A nanobody against a HEPN domain-containing protein from Nitrobacteraceae

The binder covers a helical surface of this HEPN domain-containing protein, rich in aspartate and glutamate, with a few arginines and nonpolar side chains among them. All structures and effects on binding described here come from computational prediction, not from measurement.

Target sequence: MADLNYVWEKFSTAIYSLAGNGPMRERLRSAYLSFHPVRIADFDDDPEMQADYREIMDRLTAWSEGYPGEGKVPSTLRQMNDEEADEVADLIIDFCFSVARARIEQARNSRT

Starting nanobody sequence: QVQLQESGGGLVQPGGSLRLSCAASGFALIKYRNRWYRQAPGEEREFVAFIGSRTGLTNYADSVKGRFTISRDNGKNTLYLQMNSLKPEDTAVYFCVAHLKFFNYSWGQGTQVTVSS

In silico complex, binder last:
Amino acid sequence: MADLNYVWEKFSTAIYSLAGNGPMRERLRSAYLSFHPVRIADFDDDPEMQADYREIMDRLTAWSEGYPGEGKVPSTLRQMNDEEADEVADLIIDFCFSVARARIEQARNSRT
Amino acid sequence: QVQLQESGGGLVQPGGSLRLSCAASGFALIKYRNRWYRQAPGEEREFVAFIGSRTGLTNYADSVKGRFTISRDNGKNTLYLQMNSLKPEDTAVYFCVAHLKFFNYSWGQGTQVTVSS
């Protein structure tokens, strides 16, 4: 079982960025900086969480780099409209809750 | 009003194939994550397949990889599950699900798949 405490730390911190002020695309950029070290291997035994995590990253890397060295995430965020940005924020929030629930299940299974 | 309706279930012999359909009304499937789950009597609900919003990224439970294919026809606003090489352990009620927002999930009524000699 992957260590969900690390994932929880990164995504729960990202929630603070999303709850802040300013345009959603800028709040998404800050949120991404919190969880960008999370890897798919952190969910090795949970294909449903893997799918949800991949969805977030797929949405954040949908566009090619606009400038040399810009990176796919910054380029994608610059090109998102408001609706798309709100959708990705919702995915991140939903995923953070999924991690919290999985941590509870992991703790329950350890006691049995 | 958001609604999902499954169809295509039935009785099939081991090794056979079925295609499940899930017609959506009141919303566009492509805007949301879509899933198939299944539940056999006396068992917990089990994840089967996932298709992502907009990008169409797919993922599967290990037990069905290579045998089942999730797909979506945006023109018909319909989700599909193609099930090949069916086994008795695939017997279950299959549900299509759209994950709308937060805890707001839209569930179909379910369709029975029975794999038996």

Residues are numbered sequentially along each chain, not by an antibody scheme. Every edit is in the binder, and each variant is made from and compared with the reference, the best design so far. Edits carry forward only when a variant becomes the reference.

1. R33->T + R35->K + R54->W + L57->I. In CDR1, R33 forms salt bridges with target D52 and D94 and lies against E55 and L91, while R35 pairs with target E48 and D52. In CDR2, R54 pairs with target E87, and L57 rests on target R54 and D58. Predicted affinity decreases. K35 and I57 preserve their predecessors' contacts, but T33 reaches only target E55 and W54 hardly engages. The lost charge pairs are a plausible cause, though no edit is isolated.

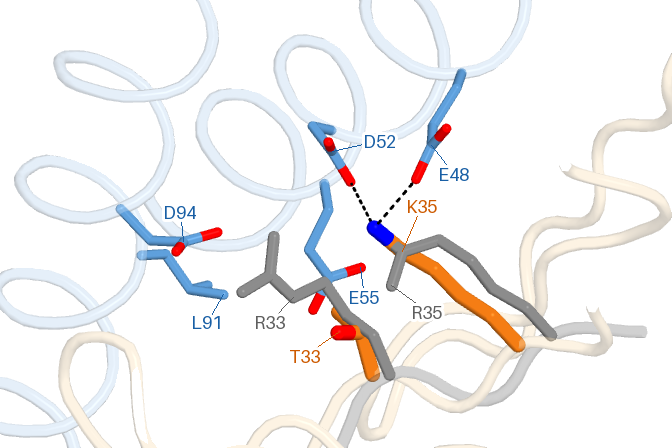
R33->T and R35->K near target E48, D52, E55, L91 and D94, with old side chains gray, new ones orange and target residues blue. These views use one predicted model apiece and draw its polar contacts as dashes; the discussion ignores those that don't recur across predictions.

2. H99->F. This CDR3 histidine lies against target D94 and hydrogen-bonds to it. The variant ranks lower. F99 makes no lasting contact, and the binder's F102 loses its backbone hydrogen bond to D94. A phenyl ring cannot donate a hydrogen bond, which probably matters while this position faces the carboxylate.

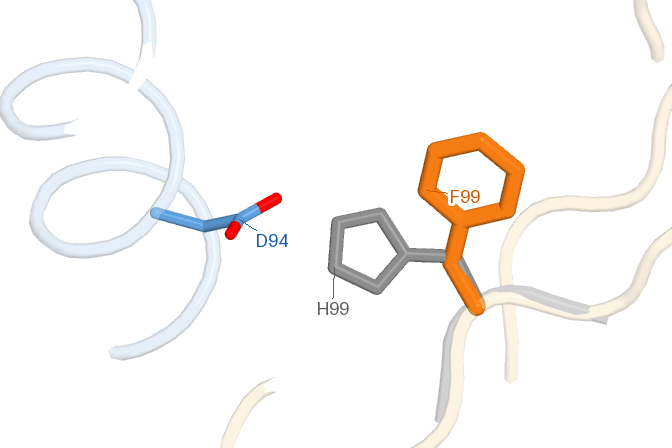
H99->F beside target D94.

3. R54->G. The binder's arginine pairs with target E87 but also presses against the positively charged target R59. Predicted affinity is essentially unchanged. Glycine gives up these contacts, so the attraction and repulsion may have roughly cancelled.

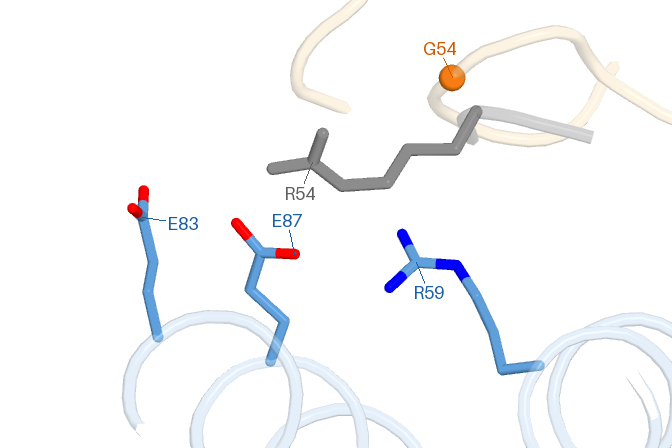
R54->G with target R59, E83 and E87.

4. N59->I. This CDR2 asparagine touches target A51 and hydrogen-bonds to target R54 and the backbone of P47. The variant ranks about level with the reference. Isoleucine lies against target A51 and R54, and nonpolar contact apparently makes up for the missing hydrogen bonds.

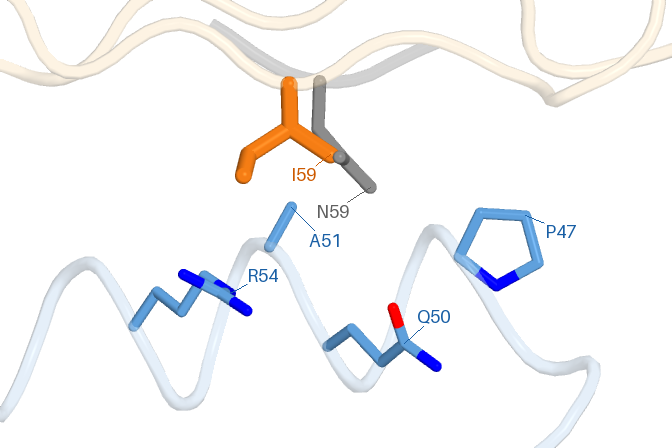
N59->I with target P47, Q50, A51 and R54.

5. F102->R. In CDR3, F102 rests on target I93, and its backbone hydrogen-bonds to target D94. The modelled interaction gets stronger, and this variant becomes the reference. R102 trades those contacts for a salt bridge with target D90, and several CDR2 contacts rearrange. A long, positive side chain likely suits this acidic neighborhood better than a phenyl ring.

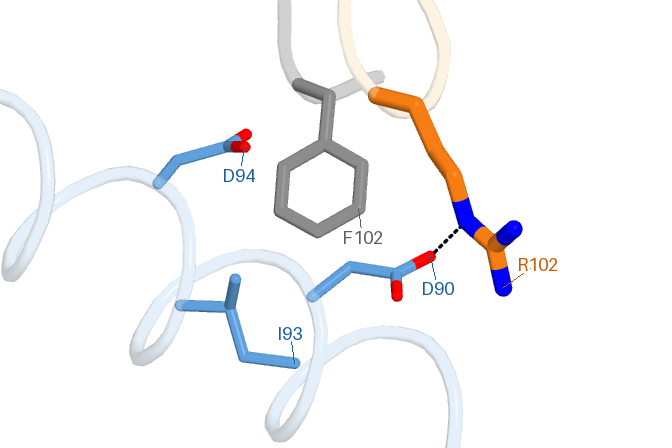
F102->R with target D90, I93 and D94.

6. F103->M. The next CDR3 residue lies against target F97. Predicted affinity increases, so M103 joins R102 in the reference. Methionine touches both F97 and target D94, and the binder's Y105 gains a hydrogen bond to D94. R102 now holds target D90 through a backbone hydrogen bond instead of a salt bridge. The flexible methionine may let the loop settle more comfortably against the helix.

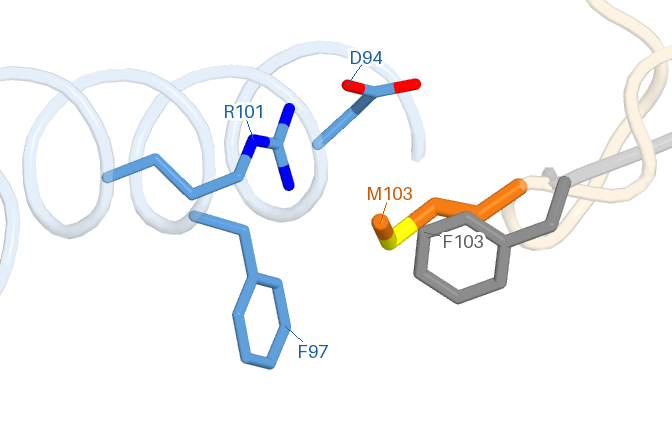
F103->M with target D94, F97 and R101.

7. K101->W. In the current reference, this CDR3 lysine only grazes target E87 and D90. The variant ranks worse. Tryptophan spreads over target E87, D90 and L91, while the binder's H99 displaces Y105 as a hydrogen-bond partner of target D94. That rearrangement, or the loss of positive charge, may outweigh the added contact.

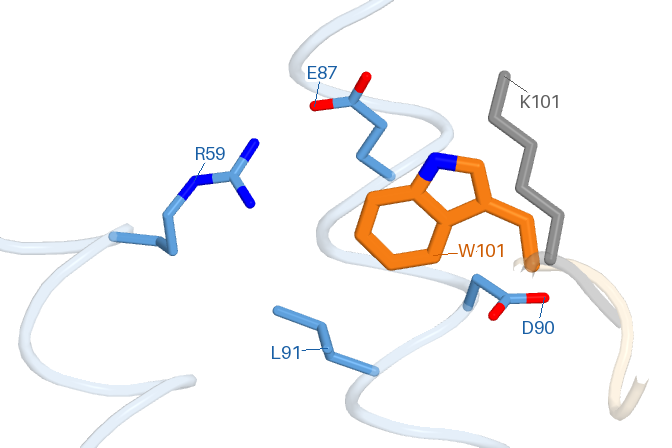
K101->W with target R59, E87, D90 and L91.

8. L57->S. The leucine rests on target R54 and D58. Predicted affinity stays about the same. Serine only skims that surface, and the binder's R35 loses its salt bridge to target E48. The leucine's packing seems to contribute little.

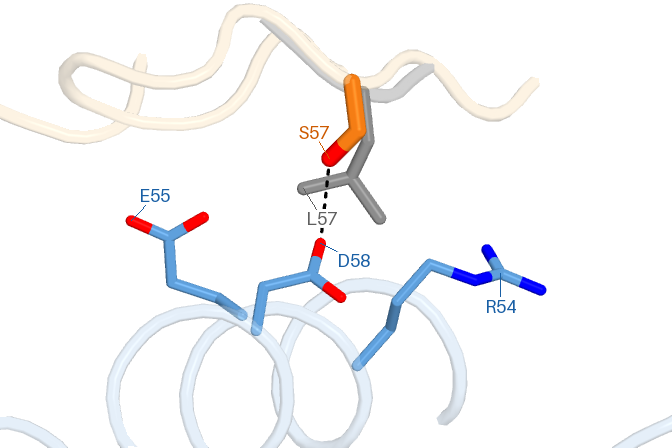
L57->S with target R54, E55 and D58.

9. R33->K + S53->N + R54->Q + L57->F. R33 bridges target D52 and D94, and S53 in CDR2 hydrogen-bonds to target E55 and R59. The binder's R54 sits near target R59, and L57 covers target R54 and D58. This variant ranks far lower. The prediction cannot place the binder reliably, so there are no new contacts to interpret. Positions 54 and 57 have tolerated single edits, which casts suspicion on 33 and 53 without settling the matter.

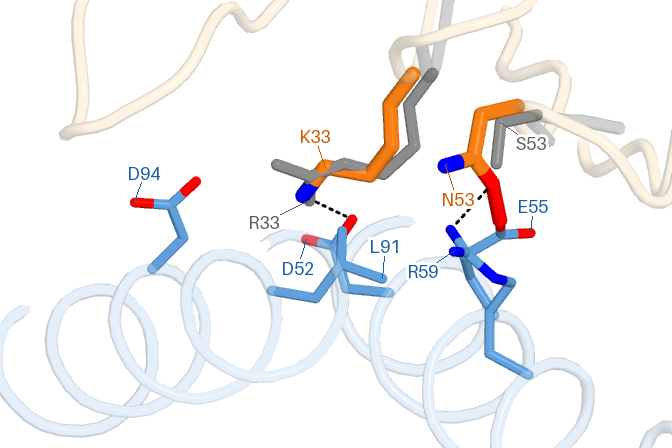
R33->K and S53->N with target D52, E55, R59, L91 and D94.

10. R33->H + F50->Y + L57->W + T58->I. R33 links target D52 and D94. In CDR2, F50 rests on target A51, L57 lies on target R54 and D58, and T58 brushes target R54. The modelled interaction gets much weaker. H33 touches only target E55, Y50 hydrogen-bonds to the backbone of target A51, W57 covers target Q50, A51 and R54, and I58 makes no lasting contact. Losing the arginine's salt bridges may contribute, but any of the edits could share the blame.

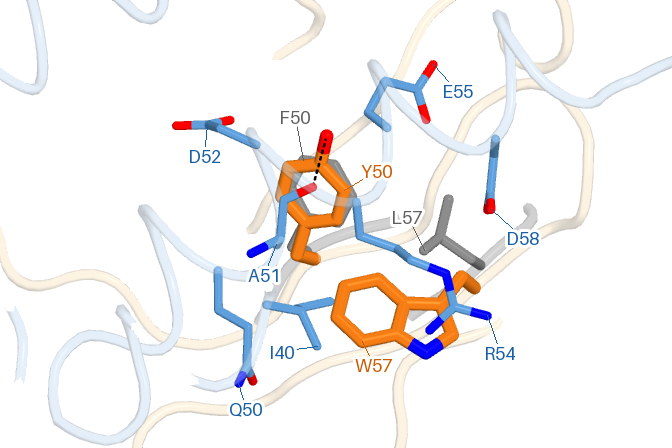
L57->W and F50->Y with target Q50, A51, D52, R54, E55 and D58.

11. G52->S + K101->R + R102->F + M103->F. G52 in CDR2 grazes target E55, and K101 grazes target E87 and D90. R102 hydrogen-bonds through its backbone to target D90, and M103 touches target D94 and F97. Predicted affinity decreases sharply. S52 adds little, R101 pairs with target D90, and the phenylalanines return to target I93 and F97, while the binder's Y105 loses its hydrogen bond. Undoing the earlier CDR3 gains probably explains at least part of the drop.

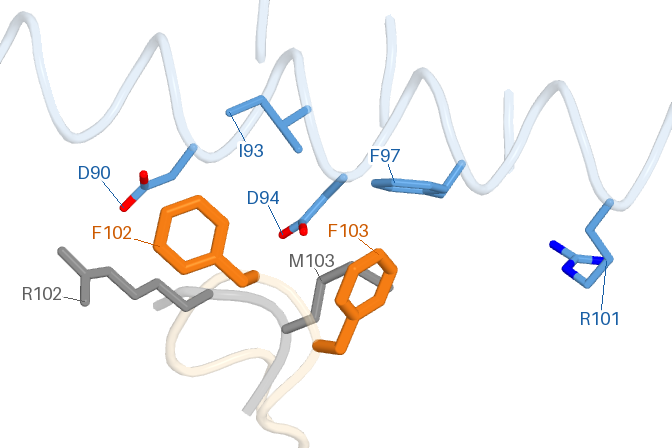
M103->F and R102->F with target D90, I93, D94, F97 and R101.

12. F50->I. The phenyl ring lies on the small side chain of target A51. The variant ranks lower. Isoleucine still touches A51, but the hydrogen bond to target D94 passes from the binder's Y105 to H99. A branched side chain may fill this space less well than a flat ring.

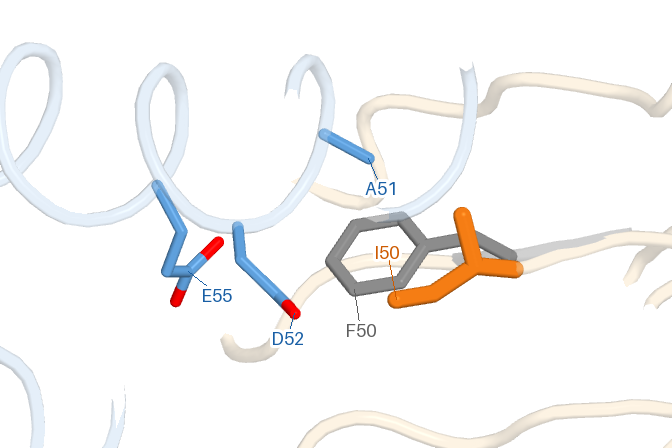
F50->I with target A51, D52 and E55.

13. F50->Y. This edit adds a hydroxyl to the ring that covers target A51. Predicted affinity decreases by a large margin. Y50 keeps that contact, while the binder's T55 and L57 shift their contacts along the target helix. The contacts do not explain so large a loss; the hydroxyl may be hard to accommodate in a snug space.

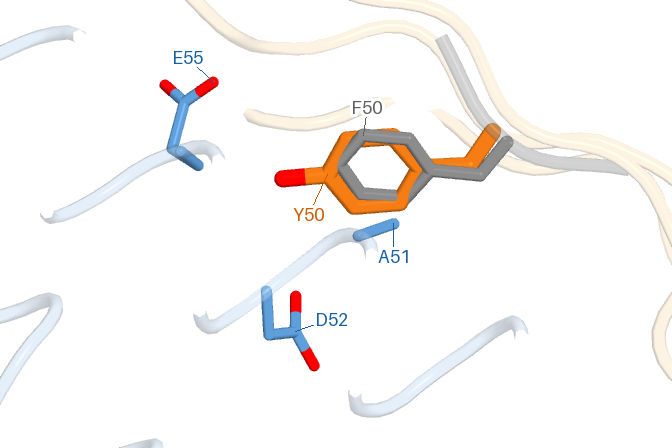
F50->Y with target A51, D52 and E55.

14. F50->Y + T55->A + N59->Y + R102->K. F50 covers target A51, and T55 in CDR2 hydrogen-bonds to target D58. N59 bonds to the backbone of target P47, and the backbone of R102 to target D90. The variant ranks far worse. Y50 and Y59 hydrogen-bond to target E55 and R54 respectively, A55 nearly loses touch with D58, and K102 keeps the backbone bond. F50->Y alone causes a large loss, so the other edits cannot be judged here.

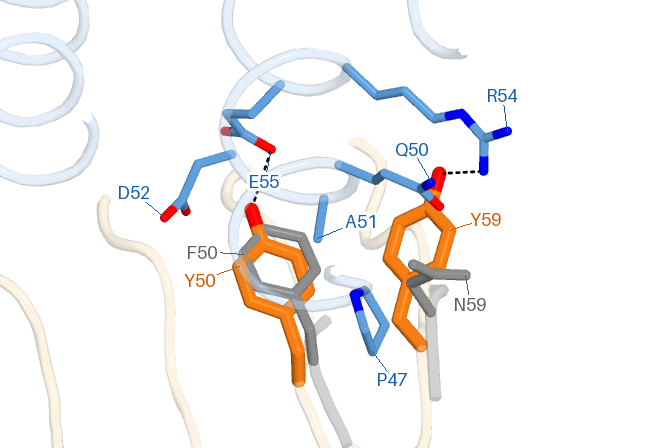
N59->Y and F50->Y with target P47, Q50, A51, D52, R54 and E55.

15. F50->S. A small polar side chain replaces the ring over target A51. The modelled interaction gets weaker. Serine scarcely reaches A51 and probably leaves a gap. Together with isoleucine and tyrosine, it suggests that this site needs the shape of phenylalanine as well as its nonpolar character.

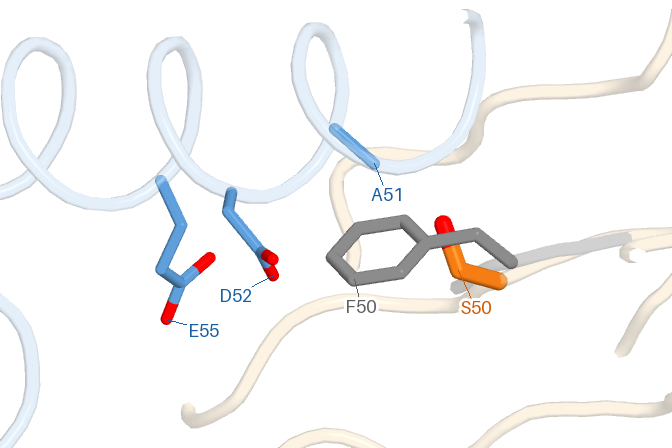
F50->S with target A51, D52 and E55.

16. S53->N. The serine hydrogen-bonds to target E55 and R59, and its backbone also bonds to E55. Predicted affinity decreases. Asparagine retains only the backbone bond, and the binder's L57 slips off target D58. A short hydroxyl side chain seems to meet these charged partners better than a longer amide.

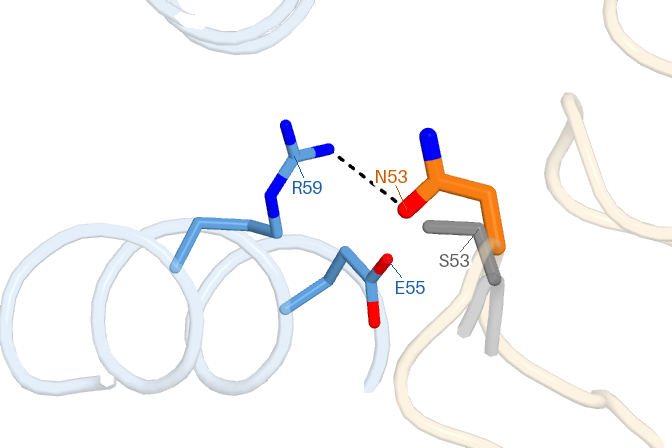
S53->N with target E55 and R59.

17. L57->Y. The leucine lies across target R54 and D58. The ranking hardly moves. Tyrosine lies on target A51 and R54 instead. Since serine is also neutral, this position appears indifferent to side-chain size.

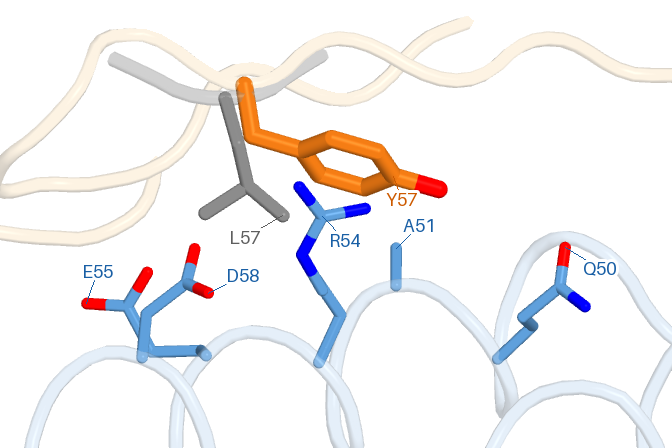
L57->Y with target Q50, A51, R54, E55 and D58.

18. Y105->K. This CDR3 tyrosine rests against target D94 and hydrogen-bonds to it. The variant ranks worse. Despite its complementary charge, lysine finds no stable partner, and new CDR2 contacts do not compensate. The rigid ring probably positions a hydrogen-bond donor in a way that a flexible lysine cannot.

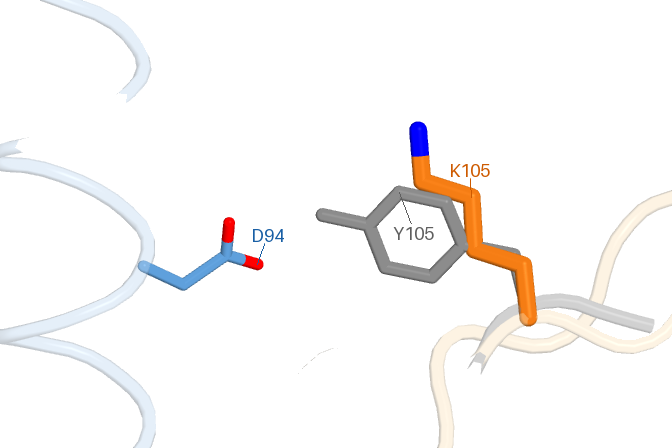
Y105->K beside target D94.

19. R35->K + L57->S + H99->F + K101->W. R35 pairs with target E48 and D52, and L57 rests on target R54 and D58. H99 has no lasting contact in this reference, and K101 grazes target E87 and D90. Predicted affinity increases, and the variant becomes the reference. K35 keeps the salt bridges and lies against E48, S57 and F99 make little or no contact, and W101 covers target E87, D90 and L91. H99->F and K101->W each ranked lower alone, so context matters. Possibly F99, unable to compete for target D94, lets Y105 keep its hydrogen bond alongside W101, but no variant isolates this.

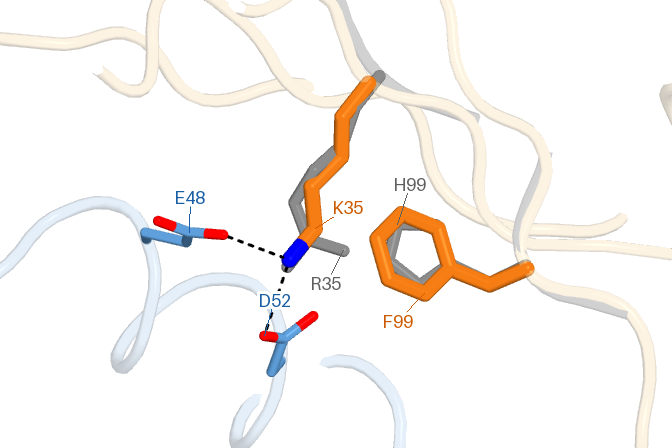
R35->K and H99->F, with target E48 and D52 shown.

Variant 19 is the best design overall and ranks far higher than the start, with a confidently predicted interface. It carries R35->K + L57->S + H99->F + K101->W + F102->R + F103->M.

Final sequence: QVQLQESGGGLVQPGGSLRLSCAASGFALIKYRNKWYRQAPGEEREFVAFIGSRTGSTNYADSVKGRFTISRDNGKNTLYLQMNSLKPEDTAVYFCVAFLWRMNYSWGQGTQVTVSS

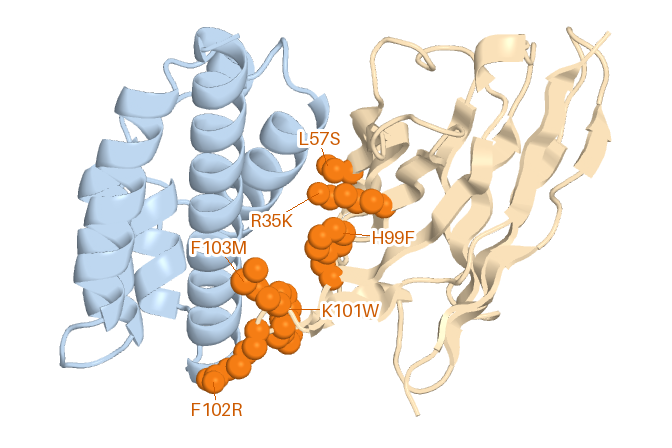
The final complex, with the target pale blue, the binder pale orange and side chains that differ from the start as orange spheres.

On this target, the predictions favor positive CDR1 side chains against the acidic center: arginine at binder position 33 for target D52 and D94, and lysine or arginine at 35 for target E48 and D52. Every variant replacing R33 ranks lower, although none changes it alone. The binder's framework Y37 and F47 also meet target E48, but are untested.

In CDR2, the predictions favor phenylalanine at 50 over target A51 and serine at 53 for target E55 and R59. Binder positions 54, 57 and 59 tolerate the single edits tried. In CDR3, they favor arginine at 102 near target D90, flexible methionine at 103 against target F97, and tyrosine at 105 for target D94. Tryptophan at 101 is favored only together with the other edits of variant 19.

The predictions argue against tyrosine at 50 above all, and also against isoleucine or serine there, asparagine at 53, lysine at 105 and a return to phenylalanine at 102 and 103. Even on this acidic surface, positive charge appears to help only where the side chain is well placed.